Student: An aspartate in one of the target's loops faces a cluster of binder arginines. The target is an HTH luxR-type domain-containing protein from Actinomycetota, possibly just one domain of it: MSRADEDPELTREDIVLLQAMSTDDTLEAIARRLDTSVRTLRRRSRSLHDRIGVSGRVEAAVWAACRGLVSR

The starting design is a 92-residue minibinder: DIETLKGLKARIDELLPQYLAVSPLYDPNEPEEATVARMRAEGASGEEVAAYRHFRSLRRQIERLALEYSERRNRMMQSPAGAAAVRAFEAQ

Here is the predicted structure of the unmutated complex.
Amino acid sequence: MSRADEDPELTREDIVLLQAMSTDDTLEAIARRLDTSVRTLRRRSRSLHDRIGVSGRVEAAVWAACRGLVSR
Amino acid sequence: DIETLKGLKARIDELLPQYLAVSPLYDPNEPEEATVARMRAEGASGEEVAAYRHFRSLRRQIERLALEYSERRNRMMQSPAGAAAVRAFEAQ
């Protein structure tokens, strides 16, 4: 259960998306790797960024790194 | 060790505001060389292209530092002593 500081509970799919988006890869390459469309990827990324309180990919990458979630 | 982790965080904290100050000017999701090609076709100056390339350089630096921070943090968390050091640092 999430606690104070409002860190949301992340699904496995959320973590996979966060890790994939923590690179300089194009959205097309990421979408292909995740077997989805660029449109779906953008929608899911926006939703995820809103839930964790960040404004974009790089801020999300830092947010994730501080929690040990960024890896190869 | 914990001093390396602190250094990585300090570098991220230095670079992230610089990135965020300029990031609204650009589409973060297009490939760099495709964007430069379009900018030049639309008449952008060499200075405008250089500013865009600086934005991409900041992004890459922050992403690299974030990866290094995360990987080192995870290694440290594998031992009780490392975990205690990380928790103490991050509680500040």

What surrounds that aspartate?

Tutor: All structures and outcomes here are computed, and none is confirmed by experiment. The aspartate, target D24, forms salt bridges with R56, R59 and R60 on binder helix 3. That helix also runs along target V58, A65 and C66 to the target's tail. Binder helix 1 lies against target V58, V62 and C66, and the following loop reaches target T26, L27 and R57.

Student: Is the P31T+R59D variant a stronger binder?

Tutor: No, it is predicted to be far weaker, with no reliable pose. Binder P31 originally rests on target T26, while R59 pairs with target D24. An aspartate at 59 plausibly turns attraction into repulsion, though the mutations aren't separated.

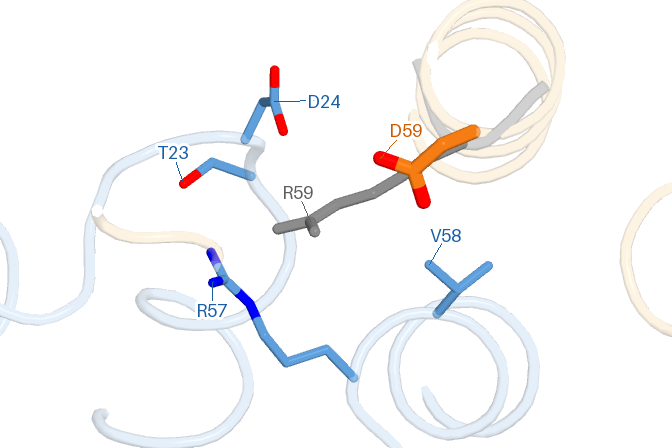
R59D, overlaid on the earlier pose, has its old side chain gray and its new one orange, with target T23, D24, R57 and V58 blue. Throughout, dashed lines are the polar contacts of just the one model drawn; the discussion ignores those that don't recur across predictions.

Student: Does N29W+R73A+E90L bind more tightly or more loosely than the running best?

Tutor: Far more loosely, by prediction, and its placement is uncertain. Binder N29 normally hydrogen-bonds to target R57, and R73 to the backbone of target C66, while E90 is peripheral. Alanine cannot keep that bond, and tryptophan may crowd the loop.

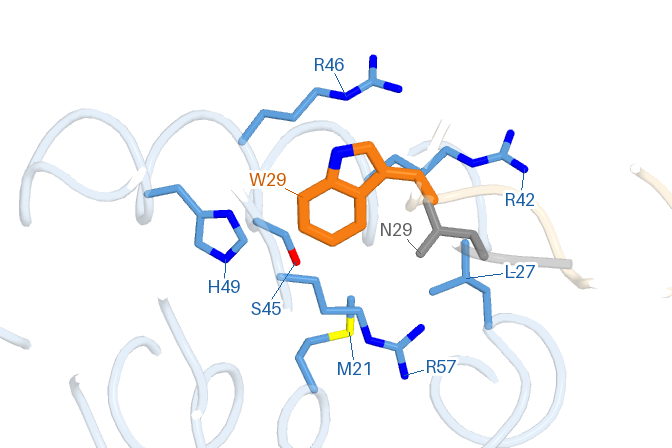
N29W is shown among target residues including M21, L27, R42 and R57.

Student: Does I62V+L67F+R73Q weaken binding?

Tutor: Yes, predicted binding drops, and the pose changes. On helix 3, residue 62 moves from target V58 to V62, F67 leaves the target's tail and only grazes E59, and Q73 loses the bond to target C66. Any of the three could drive the shift.

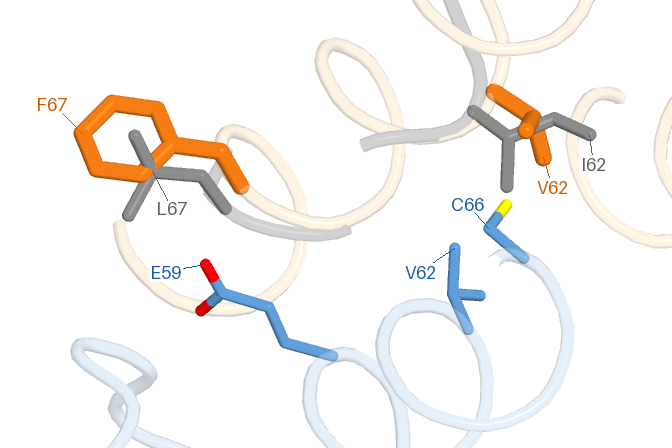
L67F and I62V appear near target E59, V62 and C66, with the old binder overlaid on the new pose.

Student: What is the expected effect of P31D+E90D?

Tutor: It is expected to enhance binding greatly, and becomes the running best. Binder D31 only brushes target T26, and D90 target R3, which explains little. However, binder R59 gains a hydrogen bond to target T23's backbone and packing against D24, while E63 reaches target S22, so the benefit may be indirect.

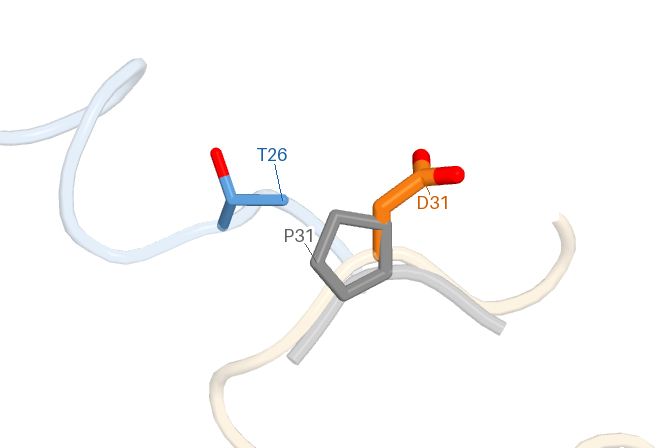
P31D is shown beside target T26.

Student: Does N29F+E63T make a better or a worse binder?

Tutor: A worse one, as modelled. Binder F29 touches target M21, L27, R42 and R57 but gives up asparagine's hydrogen bonds. T63 keeps target T23 while losing S22 and the bond to D24's backbone. The added packing apparently fails to cover these losses.

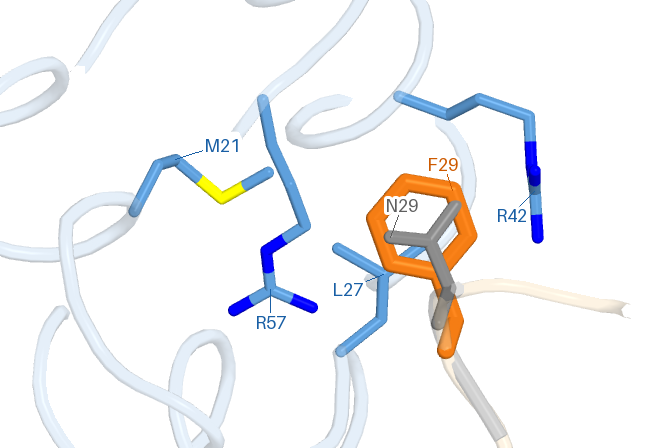
N29F is shown with target M21, L27, R42 and R57.

Student: Is N74S+D90E a stronger binder?

Tutor: No, it is computed to be much weaker, without a dependable pose. Binder N74 hydrogen-bonds to target G68's backbone, which serine may be too short to reach. D90E merely restores the starting residue, so suspicion leans toward N74S.

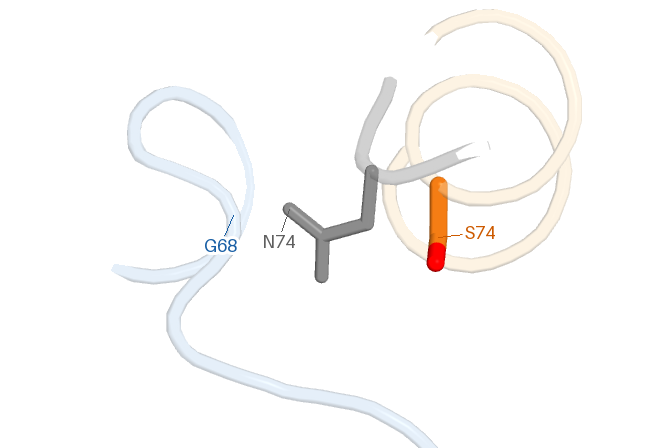
N74S is shown beside target G68.

Student: Does Y19M+E30M+R56E bind more tightly or more loosely?

Tutor: Much more loosely in the prediction, which cannot place it reliably. Binder Y19 covers target V58, R56 pairs with target D24, and E30 hardly reaches the target. Losing the ring and putting an acid near D24 could both hurt.

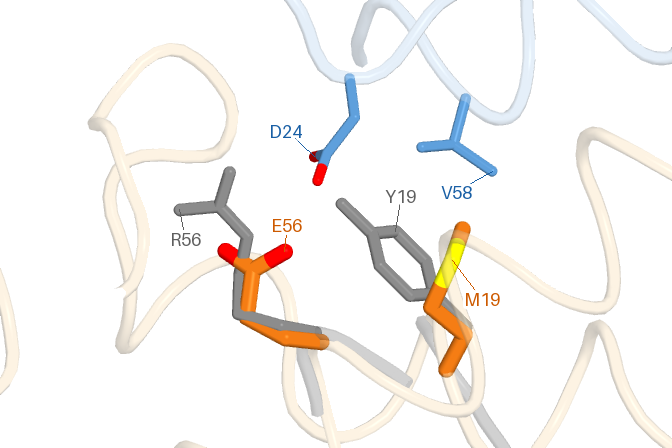
Y19M and R56E are overlaid on the earlier pose near target D24 and V58.

Student: Does A66F+E71Y weaken binding?

Tutor: Yes, sharply, by prediction, and no clear pose emerges. Binder A66 sits just off target A61 and A65, where phenylalanine may not fit. E71Y also removes a salt bridge to target R72.

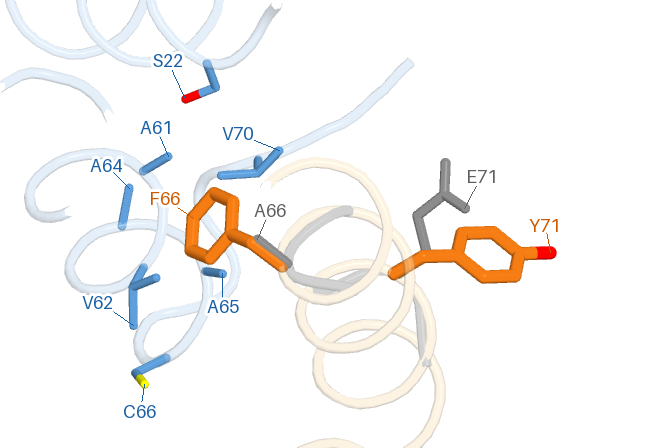
A66F and E71Y are overlaid on the earlier pose near target A61, A65 and V70.

Student: What effect is expected from P28E+D31T+L67Q?

Tutor: It is expected to diminish binding greatly. Binder L67 lies against target V70, S71 and R72, a stretch that polar glutamine only skims. In the binder loop, E28 has no lasting contact, T31 stays marginal, and N29 loses its bond to target R57. Either region could be responsible.

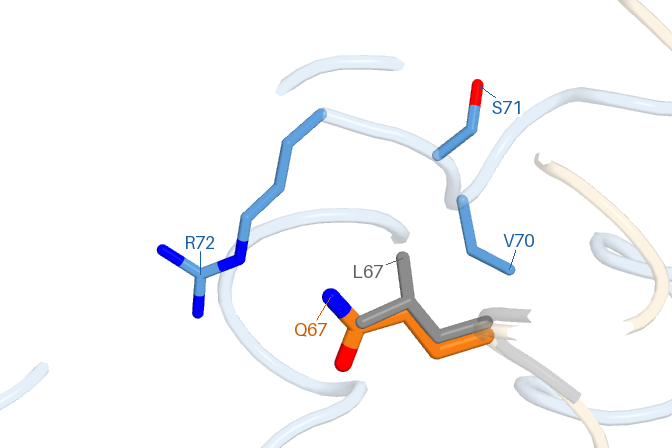
L67Q is shown with target V70, S71 and R72.

Student: Is the binder better or worse with L67R+F89Y+A91Q?

Tutor: Far worse, as computed, and differently positioned. Binder R67 trades leucine's packing on the target's tail for a salt bridge to target E59. Positions 89 and 91 on helix 4 make no lasting contact before or after, which suggests that leucine helps hold the pose.

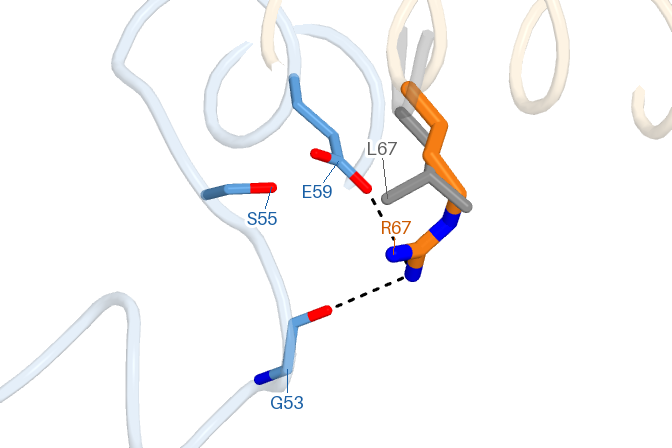
L67R appears near target G53, S55 and E59, with the old binder overlaid on the new pose.

Student: Is Y19L+L20S a stronger binder?

Tutor: No, it is predicted to be far weaker, with no settled placement. Helix 1 loses its ring against target V58 and a leucine that grazes target S55 and E59. The smaller side chains may leave that surface poorly covered.

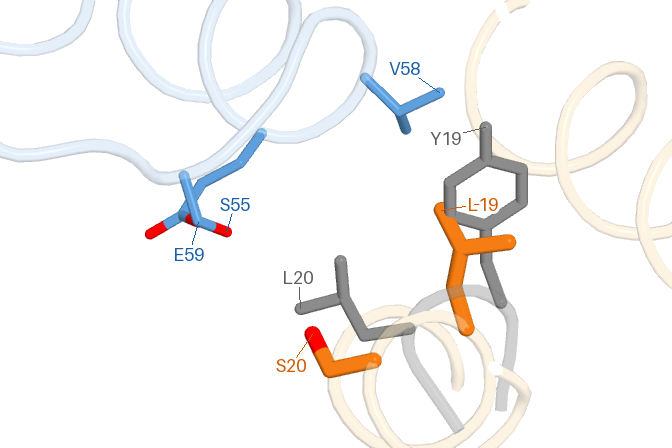
Y19L and L20S are shown with target S55, V58 and E59.

Student: Does R59Q+E71M tighten or loosen binding?

Tutor: Modelled binding is far looser, and the pose unreliable. Binder R59 and E71 form salt bridges with target D24 and R72, respectively. Neutral replacements remove both, perhaps releasing opposite ends of the site.

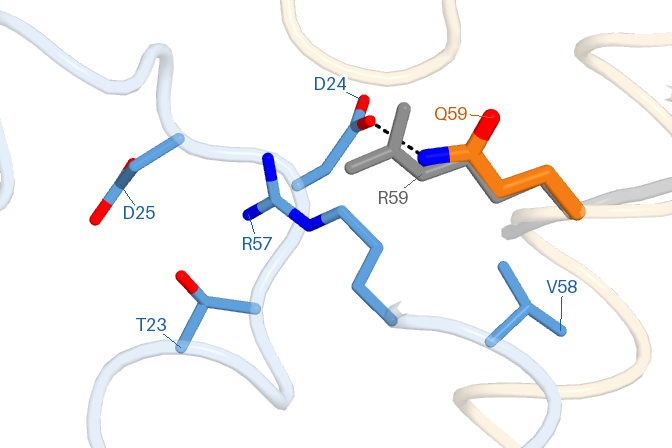
R59Q is shown with target T23, D24, D25, R57 and V58.

Student: Does N29Y+R56H weaken binding?

Tutor: Yes, the predicted loss is large. Binder Y29 lies against target M21, L27 and R57 without asparagine's hydrogen bonds, while H56 loses the salt bridge to target D24. Binder L16 also leaves target V62. Rings at 29 look unhelpful, though each comes with other mutations.

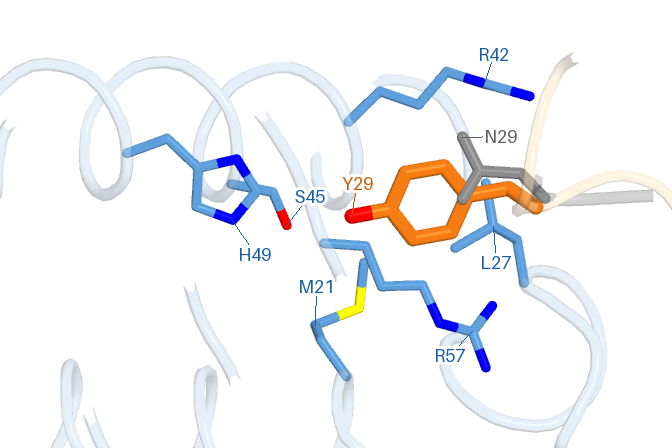
N29Y is shown among target residues including M21, L27 and R57.

Student: What is the expected effect of A41R+E71M+F89W?

Tutor: Binding is expected to fall steeply, with no trustworthy pose. Of these binder positions, only E71 steadily contacts the target, at R72. That points toward the lost salt bridge, although the other mutations could disturb the binder's fold.

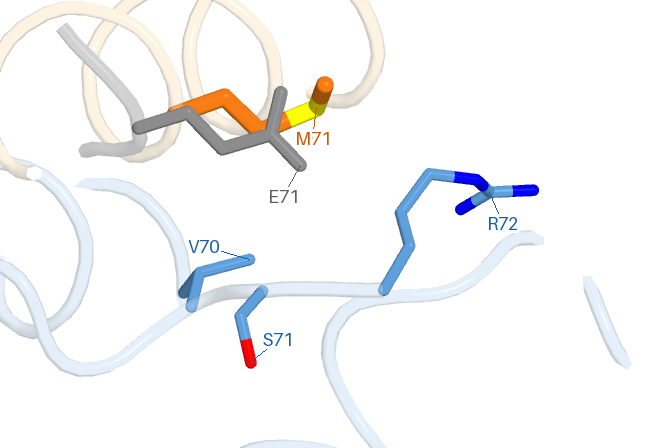
E71M is shown with target V70, S71 and R72.

Student: Does R59M+E63F+D90E make a better or a worse binder?

Tutor: A better one, by prediction, and it becomes the running best. Binder F63 removes a negative charge beside target D24 and spreads across S22, T23, D24, R57, V58 and A61. M59 gives up a salt bridge but keeps its packing and removes a positive charge beside target R57. E90 only grazes target C66. Less repulsion and fuller packing probably explain the gain.

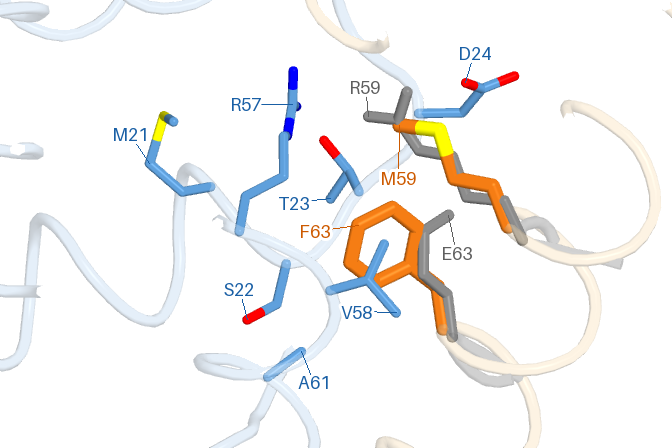
E63F and R59M are shown with target residues including T23, D24, R57, V58 and A61.

Student: Is Y19F+N29D+M59R a stronger binder?

Tutor: No, it is predicted to bind about as well, so the running best stays. Binder F19 still covers target V58, suggesting that the hydroxyl is dispensable. D29 forms a salt bridge with target R57, and R59 regains both its pairing with target D24 and its like-charge approach to R57. This hints that F63 matters more than M59.

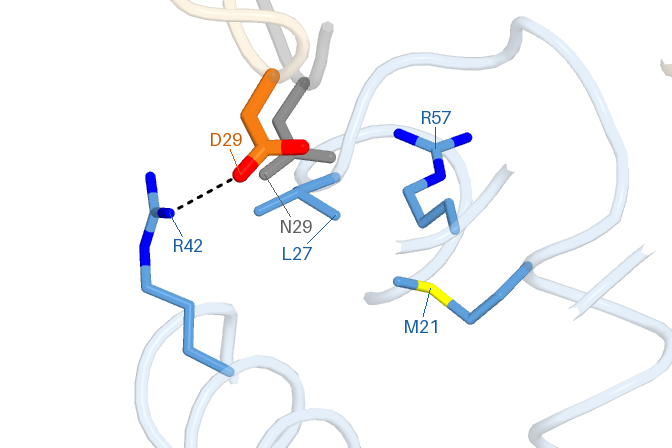
N29D is shown with target M21, L27, R42 and R57.

Student: Does N29V+F63L+A66Y bind more tightly or more loosely?

Tutor: Far more loosely, as modelled, with no convincing pose. Valine cannot make binder N29's side-chain bond to target R57, leucine offers less surface than F63, and tyrosine at 66 may collide with target A61 and A65. Their individual shares are unknown.

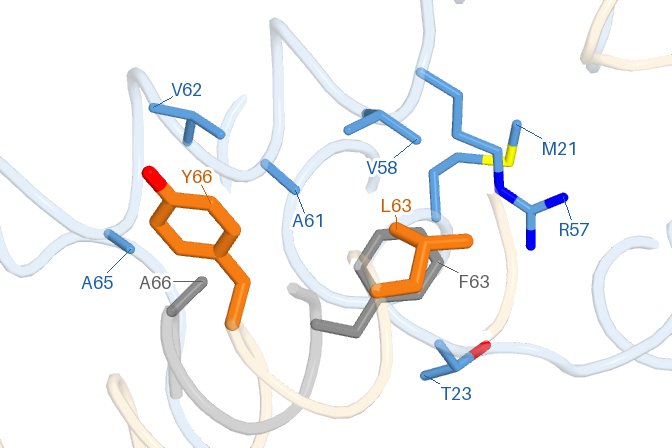
F63L and A66Y are shown with target residues including T23, V58, A61 and A65.

Student: Does D1Q+K9R+D31E weaken binding?

Tutor: No, predicted binding looks unaffected, and the mutations aren't kept. Binder R9 and E31 preserve their predecessors' charges and contacts with target C66 and T26, respectively, which probably explains the tolerance. Position 1 stays off the interface.

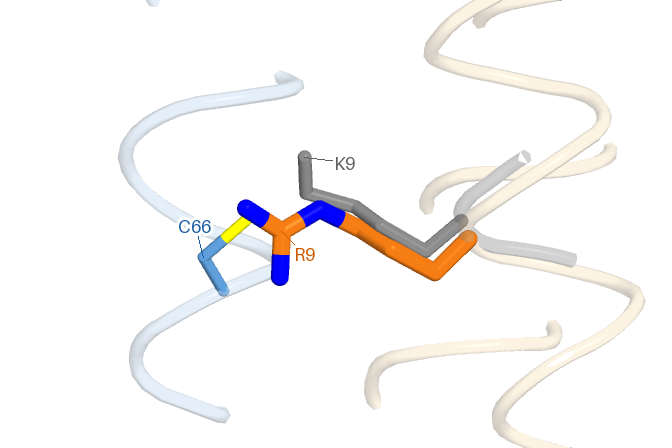
K9R is shown beside target C66.

Student: What effect is expected from P24S+L25Q+T35V?

Tutor: Essentially none is expected, and the running best stands. These positions on binder helices 1 and 2 have no lasting target contact before or after mutation.

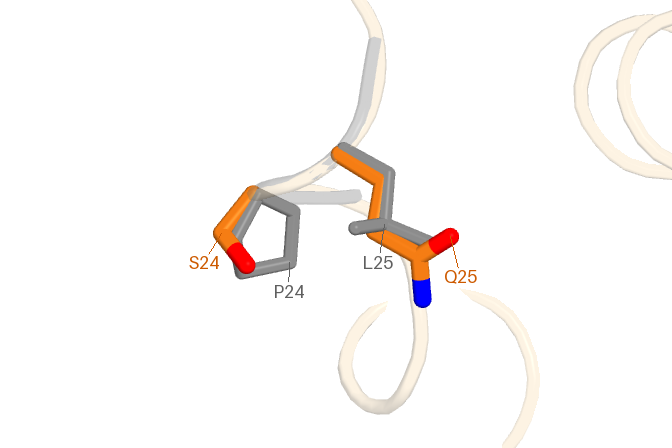
P24S and L25Q are shown with no target residue near enough to draw.

Student: Which design is best overall?

Tutor: The one carrying P31D+R59M+E63F, with position 90 back to glutamate, is predicted to bind far better than the start, in a confidently modelled pose: DIETLKGLKARIDELLPQYLAVSPLYDPNEDEEATVARMRAEGASGEEVAAYRHFRSLMRQIFRLALEYSERRNRMMQSPAGAAAVRAFEAQ

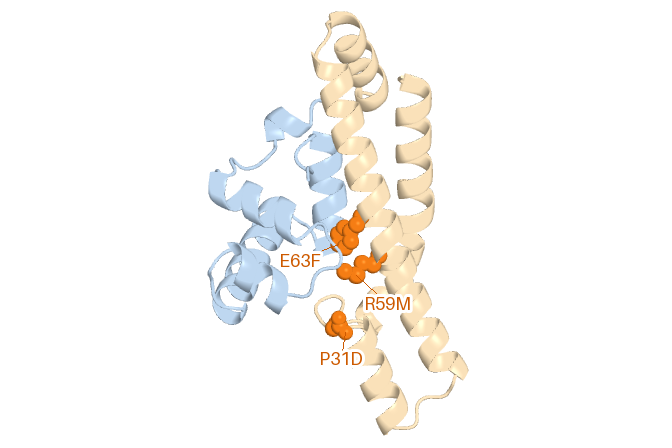
The final complex shows the target in pale blue and the binder in pale orange, with P31D, R59M and E63F as orange spheres.

Student: What does this target want from a binder?

Tutor: The predictions favor a nonpolar center: binder I12 and L16 against target V62, I62 and an aromatic residue at 19 against V58, and phenylalanine at 63 between the target's D24 loop and V58 helix. Methionine or arginine can serve at 59, and an acid at 31.

Around that center, they favor binder R56 and R60 facing target D24, and asparagine or aspartate at 29 facing R57. Along the target's tail, binder L67 supplies packing, E71 pairs with R72, and S70, R73 and N74 hydrogen-bond to the backbone.

They argue against rings at binder positions 29 and 66, acids at 56 and 59, and replacing L67 or E71. Because every variant combines mutations, each single-position preference remains an inference.